The surface this nanobody covers on its target, a 5'-deoxynucleotidase from Sulfolobaceae, is mostly helical, with a short loop and a mix of charged and hydrophobic side chains. All structures and binding outcomes here were predicted by computation, not measured.

Target sequence: MSLERVIIGCKNLVRTGWMQRGVPPSIGETVSQHSWEAAVLAYYLASKLKEKGVKINPERASVIALFHDVAESLLGDLPKWASERIEEKEEIELEAIKELGLDVELFIEYKEMKSLEGKIAKLCDRLSTYMQAKRYAKLGYDVSEIIKTYEKEIENLMKDEKLSLIINEINNLIKNING

Starting nanobody: EVQLVESGGGLVQPGGSLRLSCAASGRHDDILAMAWYRQAPGKGRELVAGIIYELNTNYADSVKGRFTISRDNAKNTLYLQMNSLRPEDTAVYYCAAAVRLLRLDDLFDESNMDYWGQGTLVTVSS

Folding the sequences together gives this model.
């Protein structure tokens, strides 16, 4: 599998969750758009943690977020309902990462959340989806279930001592989308 | 629904110490942040200290180094250890809880607290 196939796959794969809520594919967010936003947020928020004296590598956090969904170029974007019911999903994702010739450490760090960089990458993945749902809601799409789900997931992640230090920065980002 | 009940208030001499407690009951598993506020006679209610879950604390400048907030989720209880008390600490102290962290403004703004206790009076004698 070539890097070109990964890139094109992610650029053209519309995220399933939005289509299931009535967002037509022509304005649907792609996996690459989501991944880029998650990486931008990870760099920004990790940099804010670093300014507060927390030991963290914002570049590492950004790269983990950027690559967190690349396995979807092979698997497709499974809706949350299906993902939760496939016991082998993580093993299949790991096999896909290996077949793509990518660093499995990035994926493991994201999934296991043992490093602060992995934790903030996961937070920013959730935050990206939450923010996009708010944008779609402003356009009149009924995404209230997605908003509620991701709000709870973000709040659970914020129980981490270090991640909770940036709650004001997160709320400011949400405020700026006319939330 | 969450109920909050404060205890531990009373009369104390300047330089003394008190420990306030706030017992949470009902749907207390929904609580994500808690805080102590105080209201002196004739003044508005102000934040004293806040805590997210059991972890990150925030203190008003006027109490830093003297007061310590802590939370024991196993006992569903919020604490405020008040040391080196001064007459200006005289106020009714309120326990408050939030069940949401994602807000449009400062998390510990009074308007973002979802539940409030009835208050406990602390008097530092003068």
């Amino acid at each position: 599998m070539s890097l070109e196939r990964v890139i094109i796959g992610c650029k053209n794969l519309v995220r399933t969750g939005w289509m299931q809520r009535g967002v037509p594919p022509s304005i649907g967010e792609t996996v690459s758009q989501h991944s880029w936003e998650a990486a931008v947020l990870a760099y920004y928020l990790a940099s804010k943690l670093k300014e507060k004296g927390v030991k963290i590598n914002p570049e590492r956090a950004s790269v983990i977020a950027l690559f967190h969904d690349v396995a979807e170029s092979l698997l497709g974007d499974l809706p949350k309902w299906a993902s939760e019911r496939i016991e082998e999903k993580e093993e299949i994702e790991l096999e896909a990462i290996k077949e793509l010739g990518l660093d499995v450490e990035l994926f493991i760090e994201y999934k296991e959340m043992k490093s602060l960089e992995g934790k903030i990458a996961k937070l920013c993945d959730r935050l990206s989806t939450y923010m996009q749902a708010k944008r779609y809601a402003k356009l009149g799409y009924d995404v209230s279930e997605i908003i509620k789900t991701y709000e709870k997931e973000i709040e659970n992640l914020m129980k981490d001592e270090k991640l909770s230090l940036i709650i004001n920065e997160i709320n400011n980002l949400i405020k700026n989308i006319n939330g | 629904e969450v109920q909050l009940v404060e205890s531990g208030g009373g009369l104390v001499q300047p330089g003394g110490s008190l420990r306030l407690s706030c017992a949470a009951s009902g749907r207390h598993d929904d609580i994500l942040a808690m805080a102590w506020y105080r209201q002196a006679p004739g003044k508005g209610r102000e934040l004293v200290a806040g805590i997210i879950y059991e972890l990150n604390t925030n203190y008003a400048d006027s109490v830093k180094g003297r007061f310590t907030i802590s939370r024991d989720n196993a006992k569903n209880t919020l604490y405020l250890q008040m040391n080196s008390l001064r007459p200006e600490d005289t106020a009714v102290y309120y326990c408050a809880a939030a069940v949401r962290l994602l807000r449009l403004d400062d998390l510990f703004d009074e308007s973002n607290m979802d539940y409030w206790g009835q208050g406990t009076l602390v008097t530092v004698s003068s």

Numbering runs sequentially along each chain, not by an antibody scheme. Every mutation was in the binder and was made on the current lead, the best design so far.

## Trial 1: position 102

The first mutation was L to D at position 102, in CDR3. The starting design had no reliable pose, so the leucine's contacts were unknown. The mutation reduced predicted binding and was dropped. The variant could not be placed reliably either, so contacts offered no explanation.

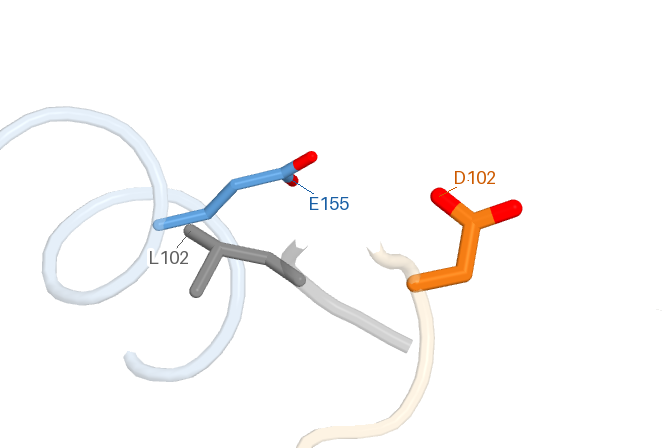
L to D at position 102 near target E155, with the old binder laid onto the new pose (old side chain gray, new orange, target residues blue). Here and below, any dashes link polar atoms that lie close in one sampled model; the discussion ignores those that don't recur across predictions.

## Trial 2: position 107

Next came L to H at position 107, another CDR3 leucine with unknown partners. Of the two designs, the better predicted binder was the current lead. Both poses were uncertain, leaving the cause open.

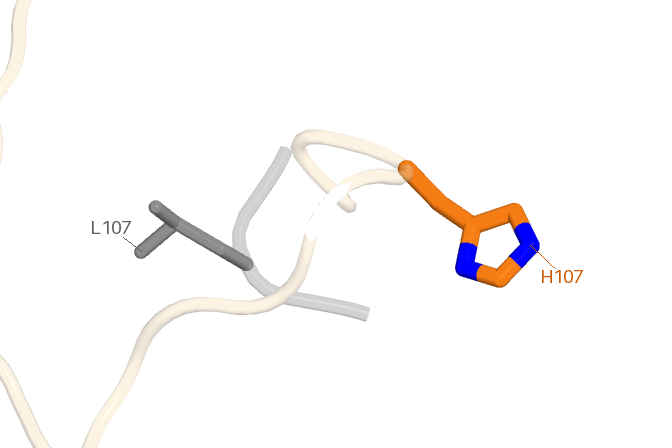
L to H at position 107, with the old binder laid onto the new pose and no target residue close enough to draw.

## Trial 3: position 103

R to G at position 103 removed a CDR3 arginine whose contacts were likewise undefined. Predicted affinity stood above that of the current lead, and the mutation was kept. A credible pose emerged, with the G103 backbone hydrogen bonding to target N171. Losing the bulky side chain probably let the loop approach the helix.

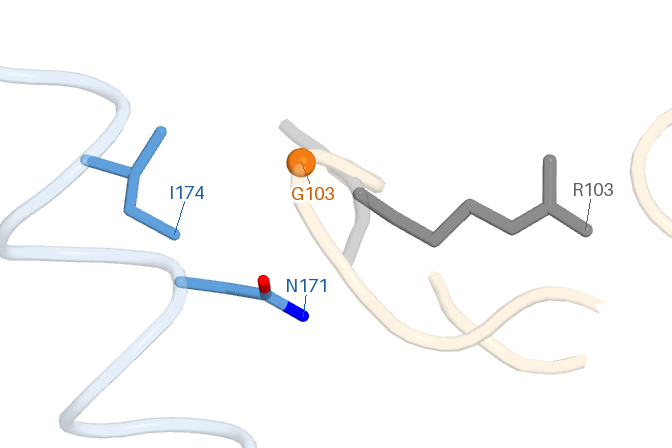
R to G at position 103, with target N171 and I174.

## Trial 4: position 101

L to P at position 101 replaced a CDR3 leucine that rested against target I167 and made backbone hydrogen bonds to target E155 and N171. Modelled binding came out far weaker than for the current lead, and the pose became uncertain. Proline lacks an amide hydrogen and restricts the backbone, which likely disrupted those bonds.

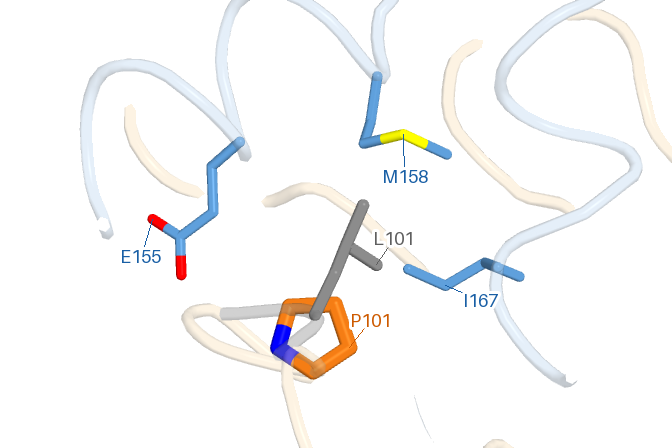
L to P at position 101, with target E155, M158 and I167.

## Trial 5: position 104

L to Y at position 104 changed a CDR3 residue that only grazed target N171. It helped predicted binding and was carried forward. The Y104 backbone hydrogen bonded to N171. Binder L101 shifted from target I167 to E155 and M158, while binder L102 lost its E155 contacts. The benefit may have come from the loop resettling, since the ring showed no contact of its own.

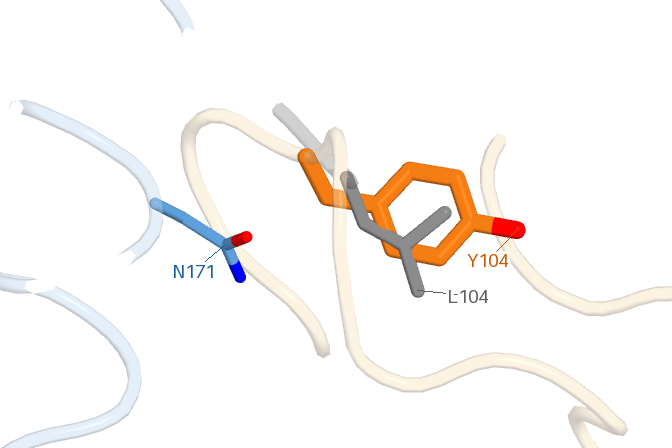
L to Y at position 104, with target N171.

## Trial 6: position 102

L to Q at position 102 altered a leucine now nestled among target Y130, E151, I154 and I174. Carrying glutamine, the nanobody was predicted to bind far worse than the current lead. No dependable pose remained, plausibly because a polar amide suits this largely hydrophobic patch poorly.

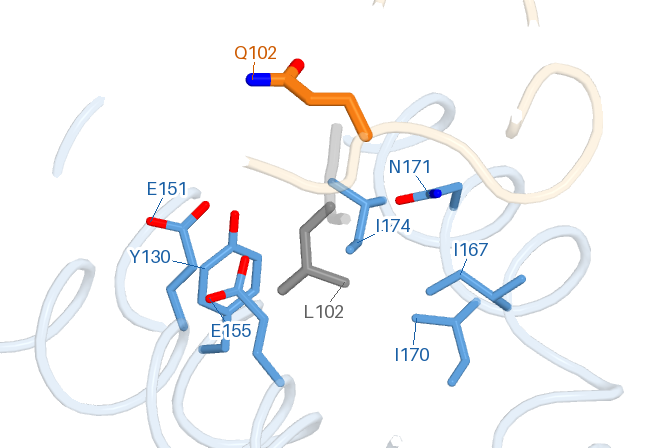
L to Q at position 102, laid onto the earlier pose, with target Y130, E151, E155, I167, I170, N171 and I174.

## Trial 7: position 106

D to T at position 106 swapped a CDR3 residue with no consistent target contact. It did essentially nothing to predicted binding and was not kept. Threonine found no steady partner either, which probably explains the tolerance, although binder N56 picked up target L165 and binder L101 regained target I167.

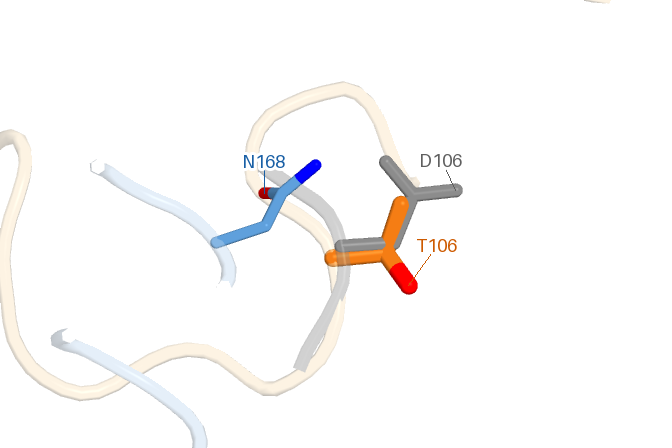
D to T at position 106, with target N168.

## Trial 8: position 102

L to T at position 102 again replaced the leucine lying against target Y130, E151, I154 and I174. The current lead was by far the better predicted binder, and the variant had no trustworthy pose. Threonine, shorter and more polar, likely could not fill the patch. A need for hydrophobic bulk would fit the aspartate and glutamine results too.

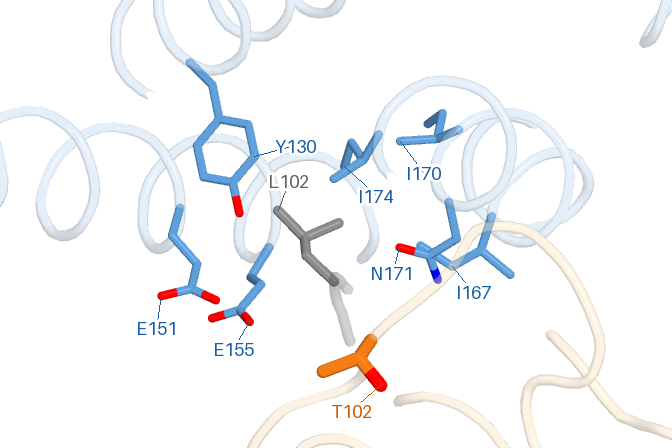
L to T at position 102, laid onto the earlier pose, with target Y130, E151, E155, I167, I170, N171 and I174.

## Trial 9: position 56

In CDR2, N to M at position 56 replaced an asparagine that sat against target S164 and hydrogen bonded to its backbone and side chain. Computed affinity stood far below that of the current lead. The pose was no longer well defined, perhaps because methionine cannot reproduce those bonds.

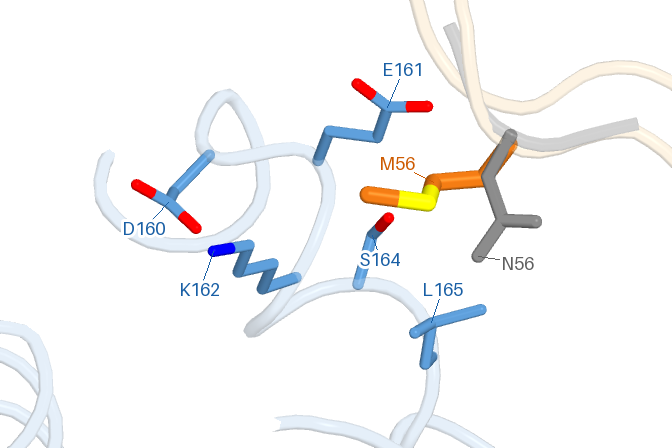
N to M at position 56, laid onto the earlier pose, with target D160, E161, K162, S164 and L165.

## Trial 10: position 56

N to F at position 56 put an aromatic ring in place of the same partner of target S164. Predicted binding came out much weaker than for the current lead, again without a reliable pose. Lost hydrogen bonding was the likely shared cause, and the ring may have added crowding.

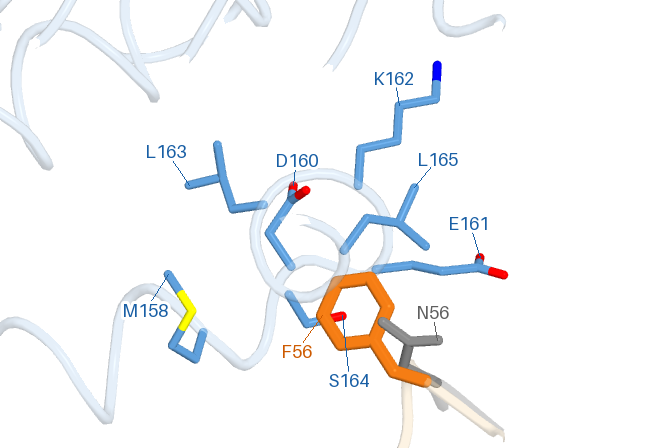
N to F at position 56, laid onto the earlier pose, with target M158 and D160 through L165.

## Trial 11: position 53

Y to T at position 53 replaced a CDR2 tyrosine that lay against target M158 and K159 and hydrogen bonded to the E155 backbone. It greatly helped predicted binding, and the variant became the current lead.

T53 touched target E161 and S164 and hydrogen bonded to the serine, while binder N56 kept only its bond to that residue's backbone. Binder L55 gained target K162, binder L101 regained target I167, and the binder's L102 backbone bonded to target E155 again. The smaller side chain probably let both loops seat more closely.

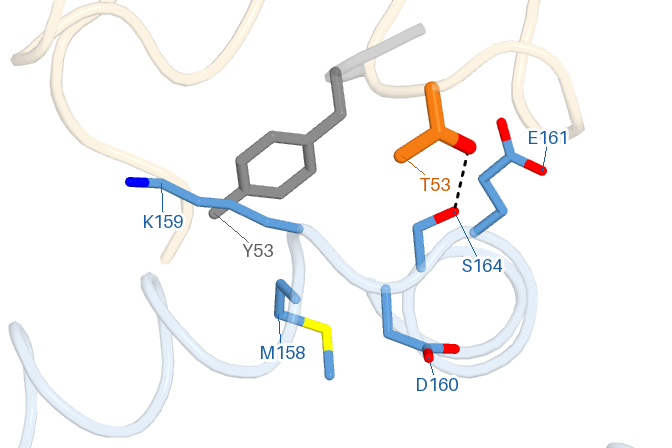
Y to T at position 53, with the old binder laid onto the new pose beside target M158, K159, D160, E161 and S164.

## Trial 12: position 55

L to V at position 55 shortened a CDR2 side chain touching target E161, K162 and L165. With valine, the nanobody was expected to bind worse than the current lead. V55 reached only E161. Binder T53 lost target S164 and met K159, while binder N56 gained target L165. Leucine's reach seemed to help hold CDR2 in place.

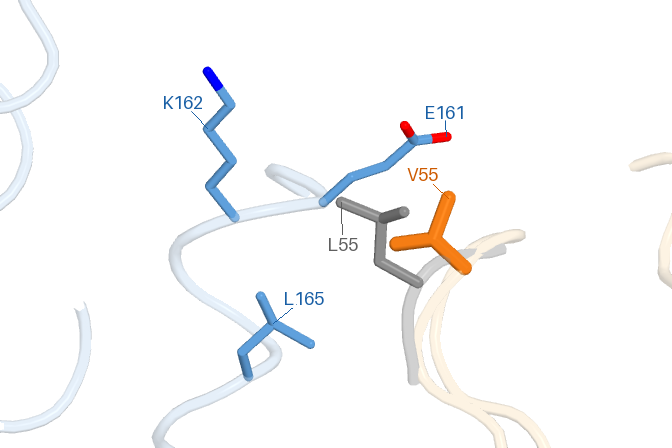
L to V at position 55, with target E161, K162 and L165.

## Trial 13: position 56

N to L at position 56 exchanged the asparagine, now bonded only to the target's S164 backbone, for a similarly sized residue. This reduced predicted binding relative to the current lead. Leucine touched S164 without hydrogen bonding. Together with methionine and phenylalanine, it suggested that the polar amide mattered.

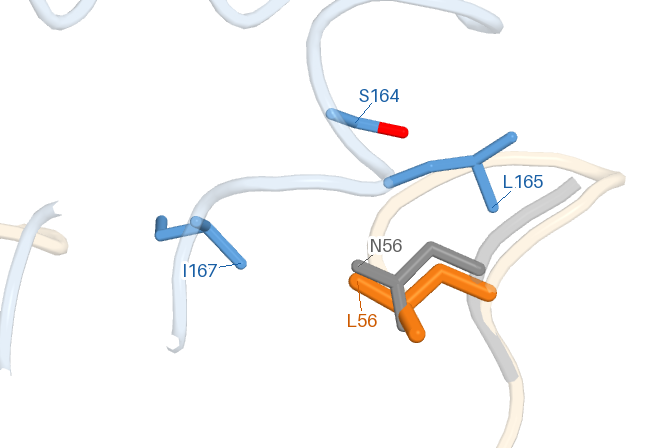
N to L at position 56, with target S164, L165 and I167.

## Trial 14: position 32

In CDR1, L to K at position 32 replaced a leucine resting on target E155. The better predicted binder of the pair was the current lead. Lysine still touched E155 but formed no salt bridge, so it may have added the cost of partly burying a charge without compensation.

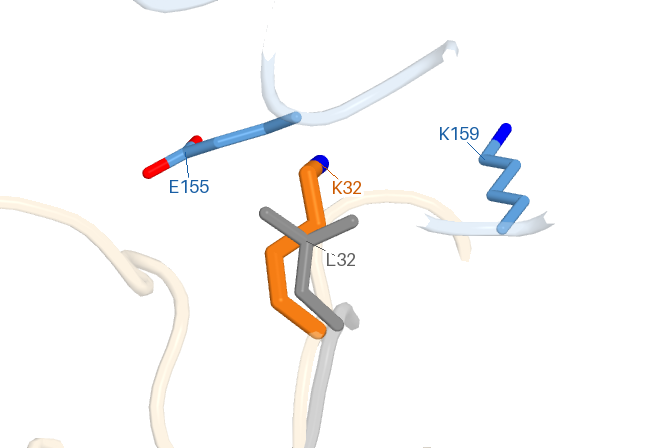
L to K at position 32, with target E155 and K159.

## Trial 15: position 32

L to G at position 32 removed that side chain from beside target E155. Modelled affinity stood below that of the current lead. Glycine made no lasting contact, though target K159 gained a backbone hydrogen bond from binder D29 and packing from binder T53. These apparently did not replace leucine's nonpolar contact.

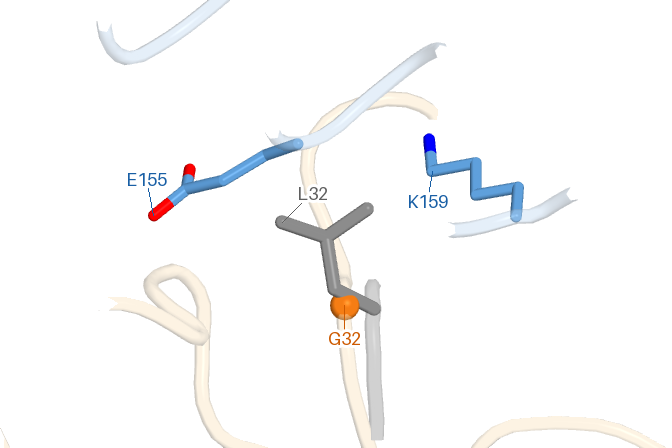
L to G at position 32, with target E155 and K159.

The best design overall came from trial 11, combining R to G at position 103, L to Y at position 104 and Y to T at position 53. It was predicted to bind far better than the start, with a confidently modelled interface.

Final nanobody: EVQLVESGGGLVQPGGSLRLSCAASGRHDDILAMAWYRQAPGKGRELVAGIITELNTNYADSVKGRFTISRDNAKNTLYLQMNSLRPEDTAVYYCAAAVRLLGYDDLFDESNMDYWGQGTLVTVSS

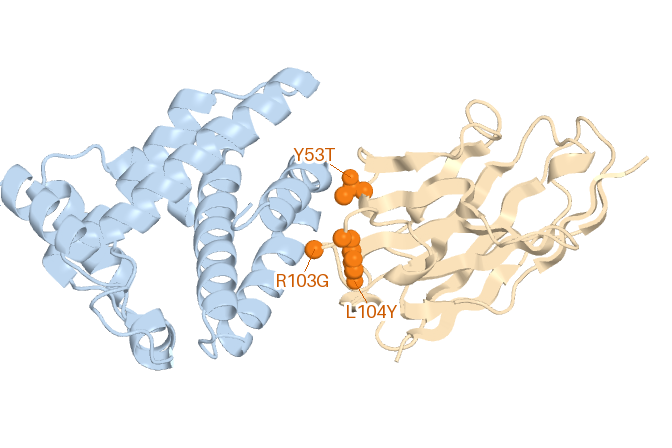
The final complex, with the target pale blue, the binder pale orange and side chains that differ from the start as orange spheres.

For this target, the predictions favored a CDR3 with leucine at 102 against target Y130, I154 and I174, leucine at 101 against target M158 and I167, and backbone hydrogen bonds to target E155 and N171. Glycine at 103 and tyrosine at 104 suited that loop, although Y104 showed no contact in the final model. Binder R100 and D105 formed salt bridges with target E151 and K175 respectively, but neither was varied.

Elsewhere, they favored small polar side chains at binder 53 and 56 (threonine and asparagine) to hydrogen bond with target S164, plus leucines at binder 55 and 32 for packing. They argued against proline at 101, polar residues at 102, histidine at 107, hydrophobic residues at 56, the shorter valine at 55, and lysine or glycine at 32.